Target, a DUF4123 domain-containing protein from Vibrionaceae: MGVSLESFFQNSGNRYWIVADPVRVPEIKSFLYQHEPKADVITLLSDPAFEHLKEVSPIASPLEATLELKTRLMNDEVFSSSCIFLKADTQVENDQLIEHLRALLTVTVEEYLTYFRYYSSSFWRMHASDINERDLNCILGPFSSIAWFTSESSCLSVIHPKHVDIENLKKATSPIRLHSAVFKELV

Starting minibinder, 64 residues: MSERIKKISDEFHEIFKNSKDLEEVEEEIEKLADKYPDDEAFRLVLQIYRNFTIAFFEILKKKR

The target's site combined an apolar patch (V23, L45, F50, L53, V56, P58), a polar helical edge (E51, H52, E55) and a strand running from Y112 to Y115. The binder laid its third helix across this surface, with its first helix beside target A49 to H52. All structures and binding effects here are model predictions, and experiments might show otherwise. Every replacement was in the binder, and each variant was built on and compared with the reference, the best design up to that point.

The first variant combined I5Y, K6F, I48D and F52S. I5 and K6 had touched target F50 and A49, I48 target F50 and Y115, and F52 target V23, L45, V56 and P58. Think of this set as a large predicted downgrade to binding. No reliable pose emerged. Serine and aspartate probably suited the apolar surface poorly, since burying polar groups without partners is costly.

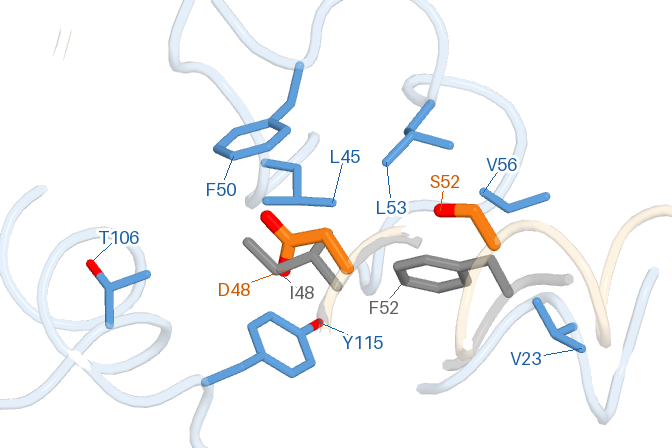
F52S and I48D, overlaid on the earlier pose near target V23, L45, F50 and Y115, with old side chains gray, new ones orange and target residues blue. Only one of the repeated predictions is pictured each time, with dashes for its possible hydrogen bonds; the discussion ignores those that don't recur across predictions.

Next came Q47L, I48V, A55G and F56W. Q47 had hydrogen-bonded to the target backbone at Y115 and L186, I48 had met target F50 and Y115, A55 target V23, and F56 target H52 and L53. Put simply, the binder was predicted to stick much less tightly. V48 kept its partners and W56 reached further, but G55 only grazed the target. L47 touched target T114 without the hydrogen bonds, a plausible cost alongside glycine's tendency to loosen helices.

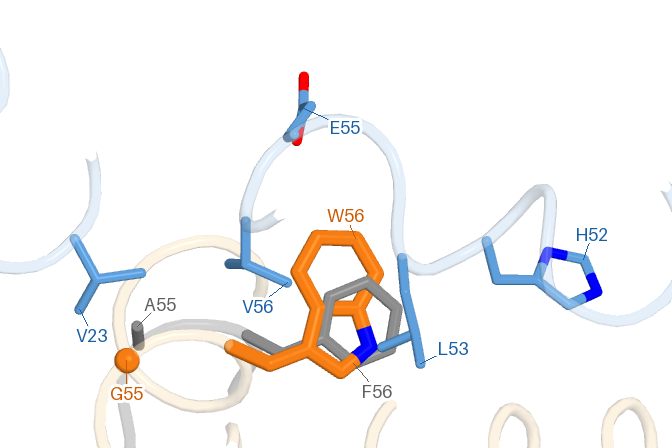
F56W and A55G beside target V23, H52, L53, E55 and V56.

A55W and F56R replaced the alanine against target V23 and the ring against target H52 and L53. For the complex, this variant was an affinity-reducing change in the prediction. W55 still touched only V23, and R56 kept the ring's partners while hydrogen-bonding to the H52 backbone. Binder I59 lost target E55, perhaps because the long side chains crowded this end of the helix.

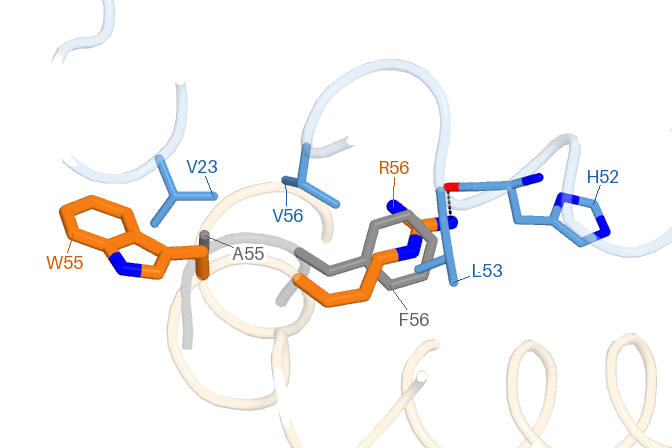
F56R and A55W near target V23, H52, L53 and V56.

I5F and S9L changed two neighbors of target F50, of which S9 also hydrogen-bonded to the backbone of target A49. The pair amounted to a large downgrade in modelled binding. Both new residues touched F50, but that hydrogen bond disappeared, as did the one from binder N51 to target R117. Extra bulk may have shifted the binder on the site.

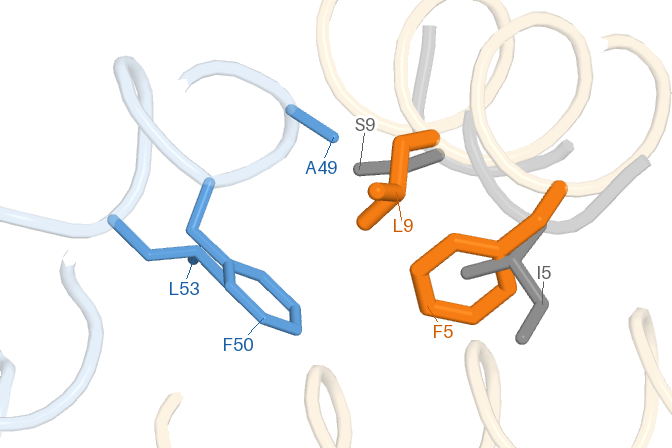
S9L and I5F near target A49, F50 and L53.

S9D and K63S altered that same serine and the lysine that formed a salt bridge with target E55. In short, the binder was expected to hold less tightly. D9 hydrogen-bonded to the target backbone at E51 and H52 instead of A49, while S63 made no lasting contact. The new bonds apparently did not make up for the lost bond and charge pair.

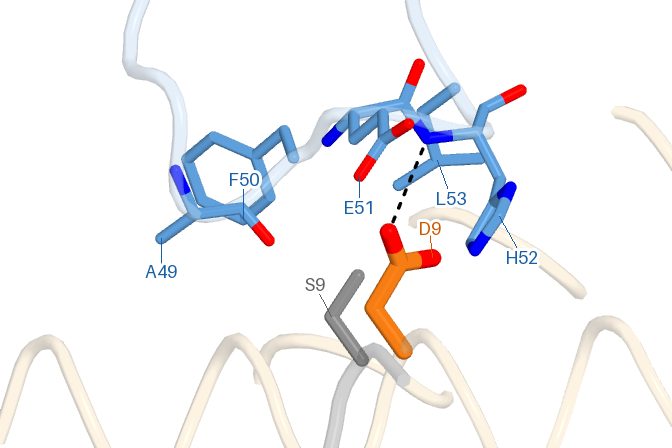
S9D beside target A49, F50, E51, H52 and L53.

R43W and F56G replaced the arginine resting on target Y112 and the ring against target H52 and L53. In the complex, this variant sharply reduced computed affinity. W43 met target V187 instead, and G56 scarcely reached the target. Glycine probably left L53 poorly covered and the helix more flexible.

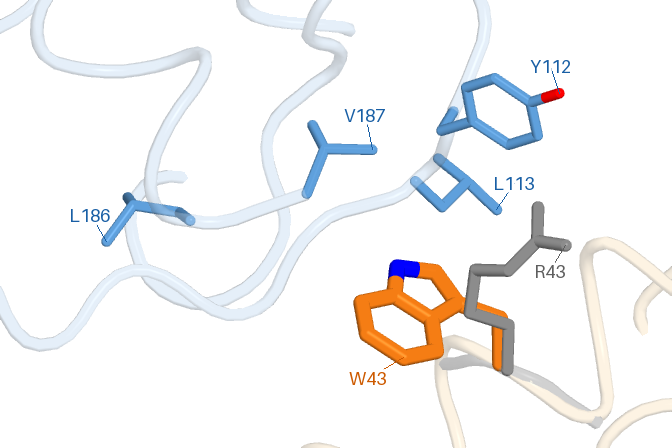
R43W near target Y112, L113, L186 and V187.

K6A, S9A, R43K and F52A followed. K6 and S9 had contacted target A49, R43 target Y112, and F52 the apolar patch. Think of them as a major predicted setback to binding. A6 still touched A49, but A9 lost the hydrogen bond and K43 had no steady partner. A52 reached only target V56, likely leaving a gap where the ring had been.

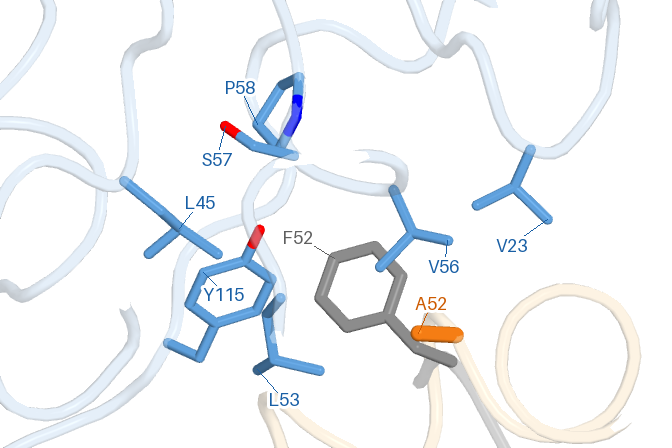
F52A among target V23, L45, L53, V56, P58 and Y115.

Another variant carried Y49M, F52L, F56V and I59E. The three aromatics had together covered the apolar patch and target H52, while I59 lay against target E55. Put simply, the modelled binder gripped far more weakly. M49 and V56 touched only target L53, and L52 only target L53 and V56. E59 hardly met E55, and binder K63 lost its salt bridge. Thinner apolar cover and repulsion between glutamates could both have contributed.

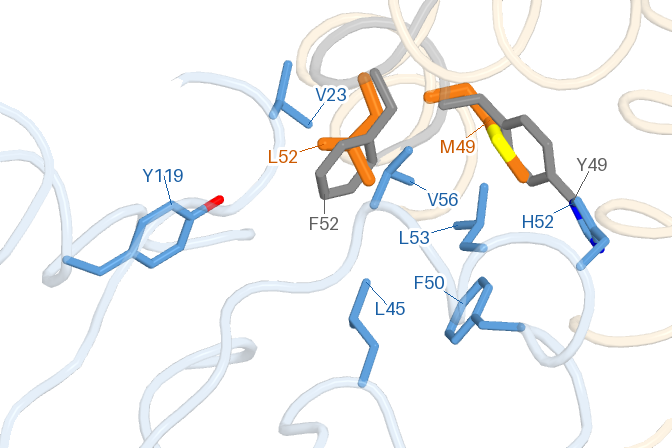
F52L and Y49M near target V23, L45, F50, L53 and V56.

S9T, R43Q, N51P and F56R came next. S9 had bonded to target A49, R43 had touched target Y112, N51 target Y115 and R117, and F56 target H52 and L53. For the complex, this was a strongly affinity-reducing change in the model. T9 lay against H52 and L53, Q43 and R56 had no stable contacts, and P51 touched R117 without asparagine's hydrogen bond. Proline may also have distorted the main contact helix.

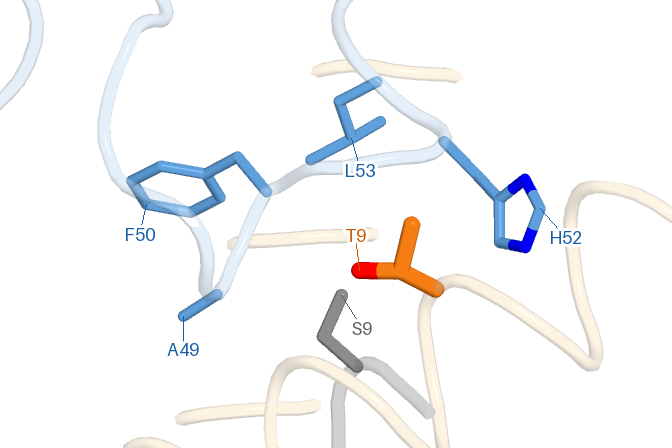
S9T near target A49, F50, H52 and L53.

H13Y and F56L changed two residues that touched target H52, with F56 also meeting target L53. Think of the pair as a predicted upgrade to binding, and both were carried into the new reference. Y13 stayed against H52, while L56 touched just L53. Binder K6 gained a salt bridge to target E51, and binder D10 a hydrogen bond to H52, though it also sat near the like charge of E51. Leucine may have covered L53 while leaving room around H52, but neither replacement was tested alone.

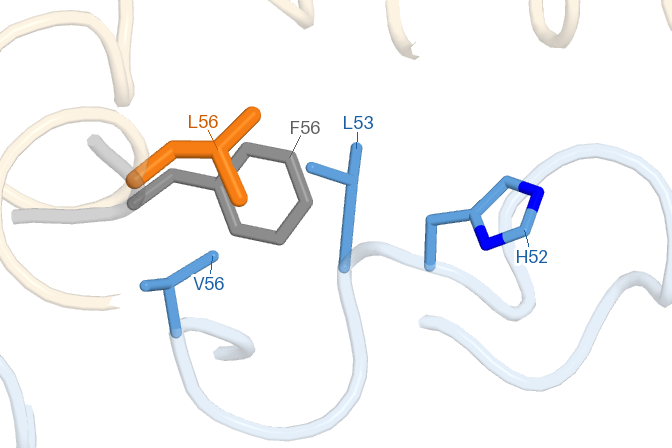
F56L beside target H52, L53 and V56.

I5L and R43N replaced the residues touching target F50 and Y112, respectively. Put simply, the binder was predicted to stick about as before, so the reference stayed. L5 only brushed target A49 and N43 had no steady partner, while binder E40 and Q47 picked up contacts with target L113. The original contacts therefore seemed dispensable, or at least easily compensated.

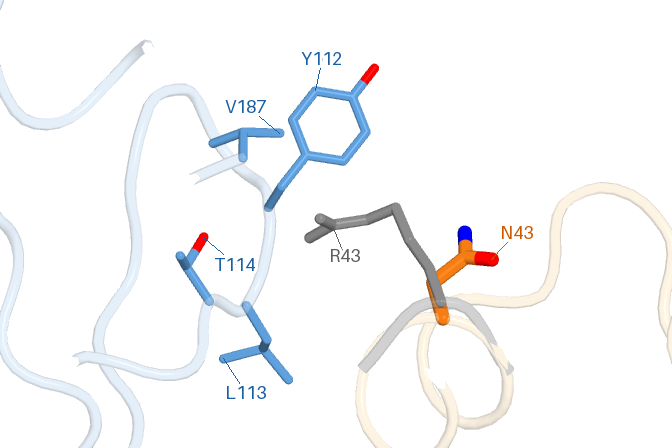
R43N near target Y112, L113, T114 and V187.

R43A and F52L removed the arginine on target Y112 and the ring that now met target V23, L45, V56 and Y115. In the complex, this variant greatly lowered predicted affinity. A43 had no lasting contact, and L52 reached only target L53 and V56. Because losing the arginine had just been tolerated, F52L was the likelier cause: leucine is apolar but apparently could not span the patch.

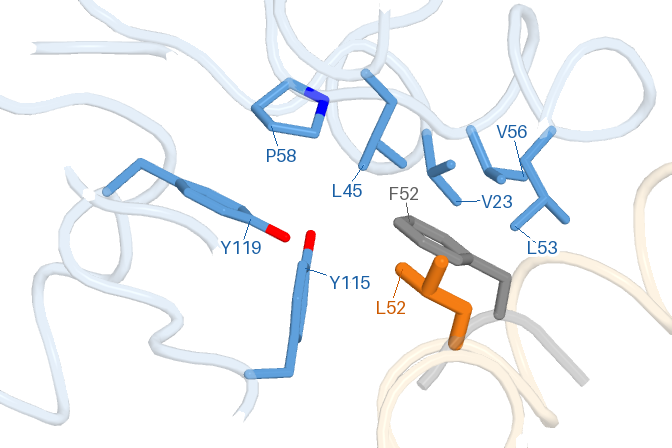
F52L among target V23, L45, L53, V56, P58 and Y115.

Y13K, R43K, Q47R and K63D were then tried together. Y13 had touched target H52 and R43 target Y112, Q47 had bonded to the target backbone at Y115 and L186, and K63 had paired with target E55. They amounted to a steep downgrade in computed binding. The model found no trustworthy pose. Arginine may have fitted poorly in the glutamine's place, and aspartate could have repelled E55.

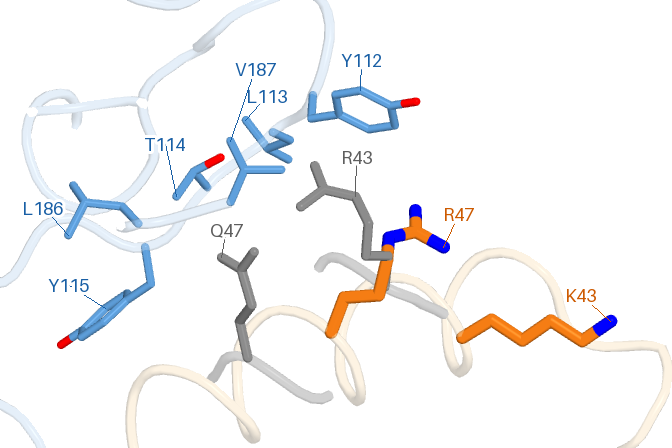
Q47R and R43K near target Y112 to Y115, L186 and V187.

I5M, I48V, N51Q and I59L followed. I5 had touched target F50, I48 target F50 and Y115, N51 target Y115 and R117 (with a hydrogen bond to the latter), and I59 target E55. In short, the binder was predicted to stick more tightly, and all four entered the reference. M5 moved to target A49, while the others kept their partners, although Q51 lacked the hydrogen bond. Binder Q47 gained contact with the target at Y115. A subtly better fit is possible, but the contacts did not clearly explain the gain.

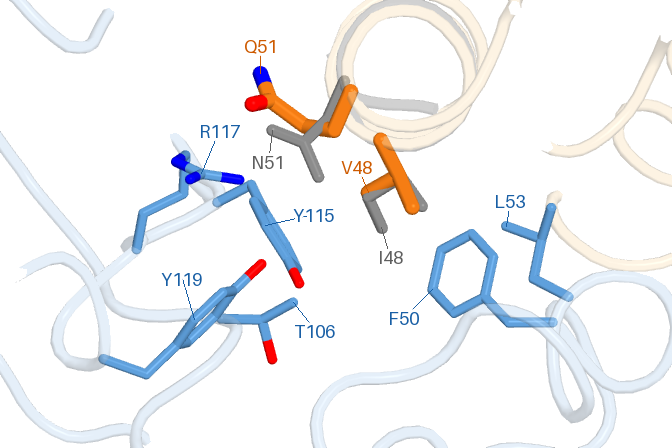
I48V and N51Q near target F50, L53, Y115 and R117.

S9M, D10E, R43M and F52M replaced residues hydrogen-bonded to target A49, H52 and L113, respectively, along with the ring in the apolar patch. For the complex, this was a strongly affinity-reducing change in the prediction. No dependable pose was found. Methionine could not reproduce the serine's hydrogen bond and was probably a poor substitute for the broad, rigid ring.

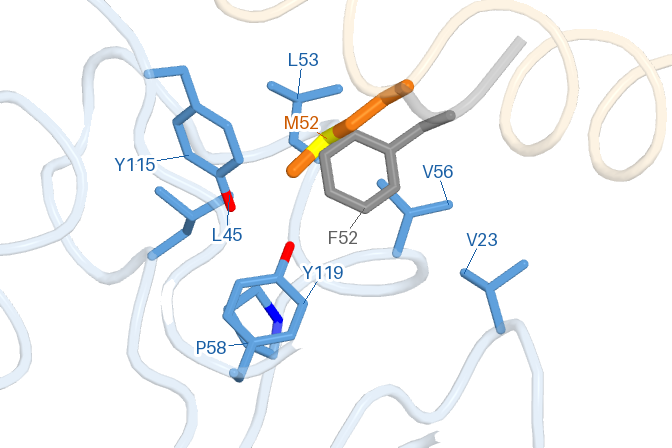
F52M among target V23, L45, L53, V56, P58 and Y115.

S2R, Q47M, Y49H and Q51E came next. S2 had grazed target D47 and A49, Q47 had bonded to the target backbone at Y115 and L186, Y49 had touched target L53, and Q51 target Y115 and R117. Think of this set as a large predicted downgrade to binding. The binder's placement was too uncertain to read contacts. Losing the amide at 47 and putting a more polar ring beside L53 were plausible costs.

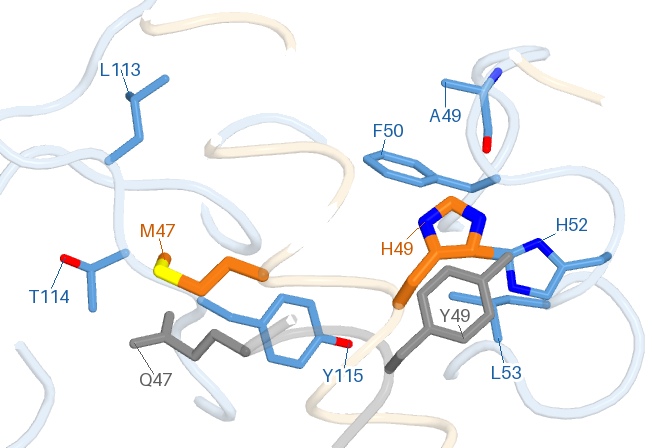
Q47M and Y49H near target F50, L53, T114 and Y115.

The best design overall carried I5M, H13Y, I48V, N51Q, F56L and I59L. It was predicted to bind far better than the start, with a confidently modelled interface: MSERMKKISDEFYEIFKNSKDLEEVEEEIEKLADKYPDDEAFRLVLQVYRQFTIALFELLKKKR

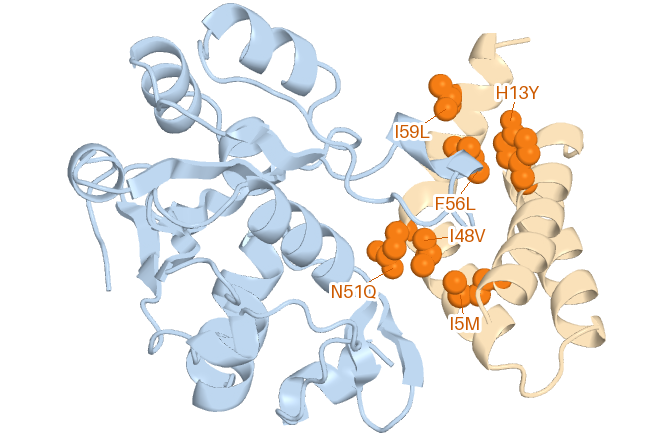
The final complex, with the target pale blue, the binder pale orange and side chains that differ from the start as orange spheres.

For this target, the predictions favored a phenylalanine at binder position 52, spanning target V23, L45, L53, V56, P58 and Y115. They also favored two polar anchors on the target's backbone: binder Q47 bonding to Y115 and L186, and the small binder S9 bonding to A49. Every variant that changed one of these three fared worse, although always with other replacements present.

Around that core, the preferred binder had modest apolar side chains: V48 against target F50 and Y115, A55 against target V23, L56 against target L53, and L59 beside target E55. It also kept Y49 on target L53, Y13 and D10 at target H52, and a neutral amide at 51 near target R117, while K6 and K63 paired with target E51 and E55. Binder positions 5 and 43 looked more forgiving. The predictions argued against glycine or proline in the contact helix, bulky additions at binder positions 9 and 55, charged residues on the apolar patch, and acidic residues facing target E55.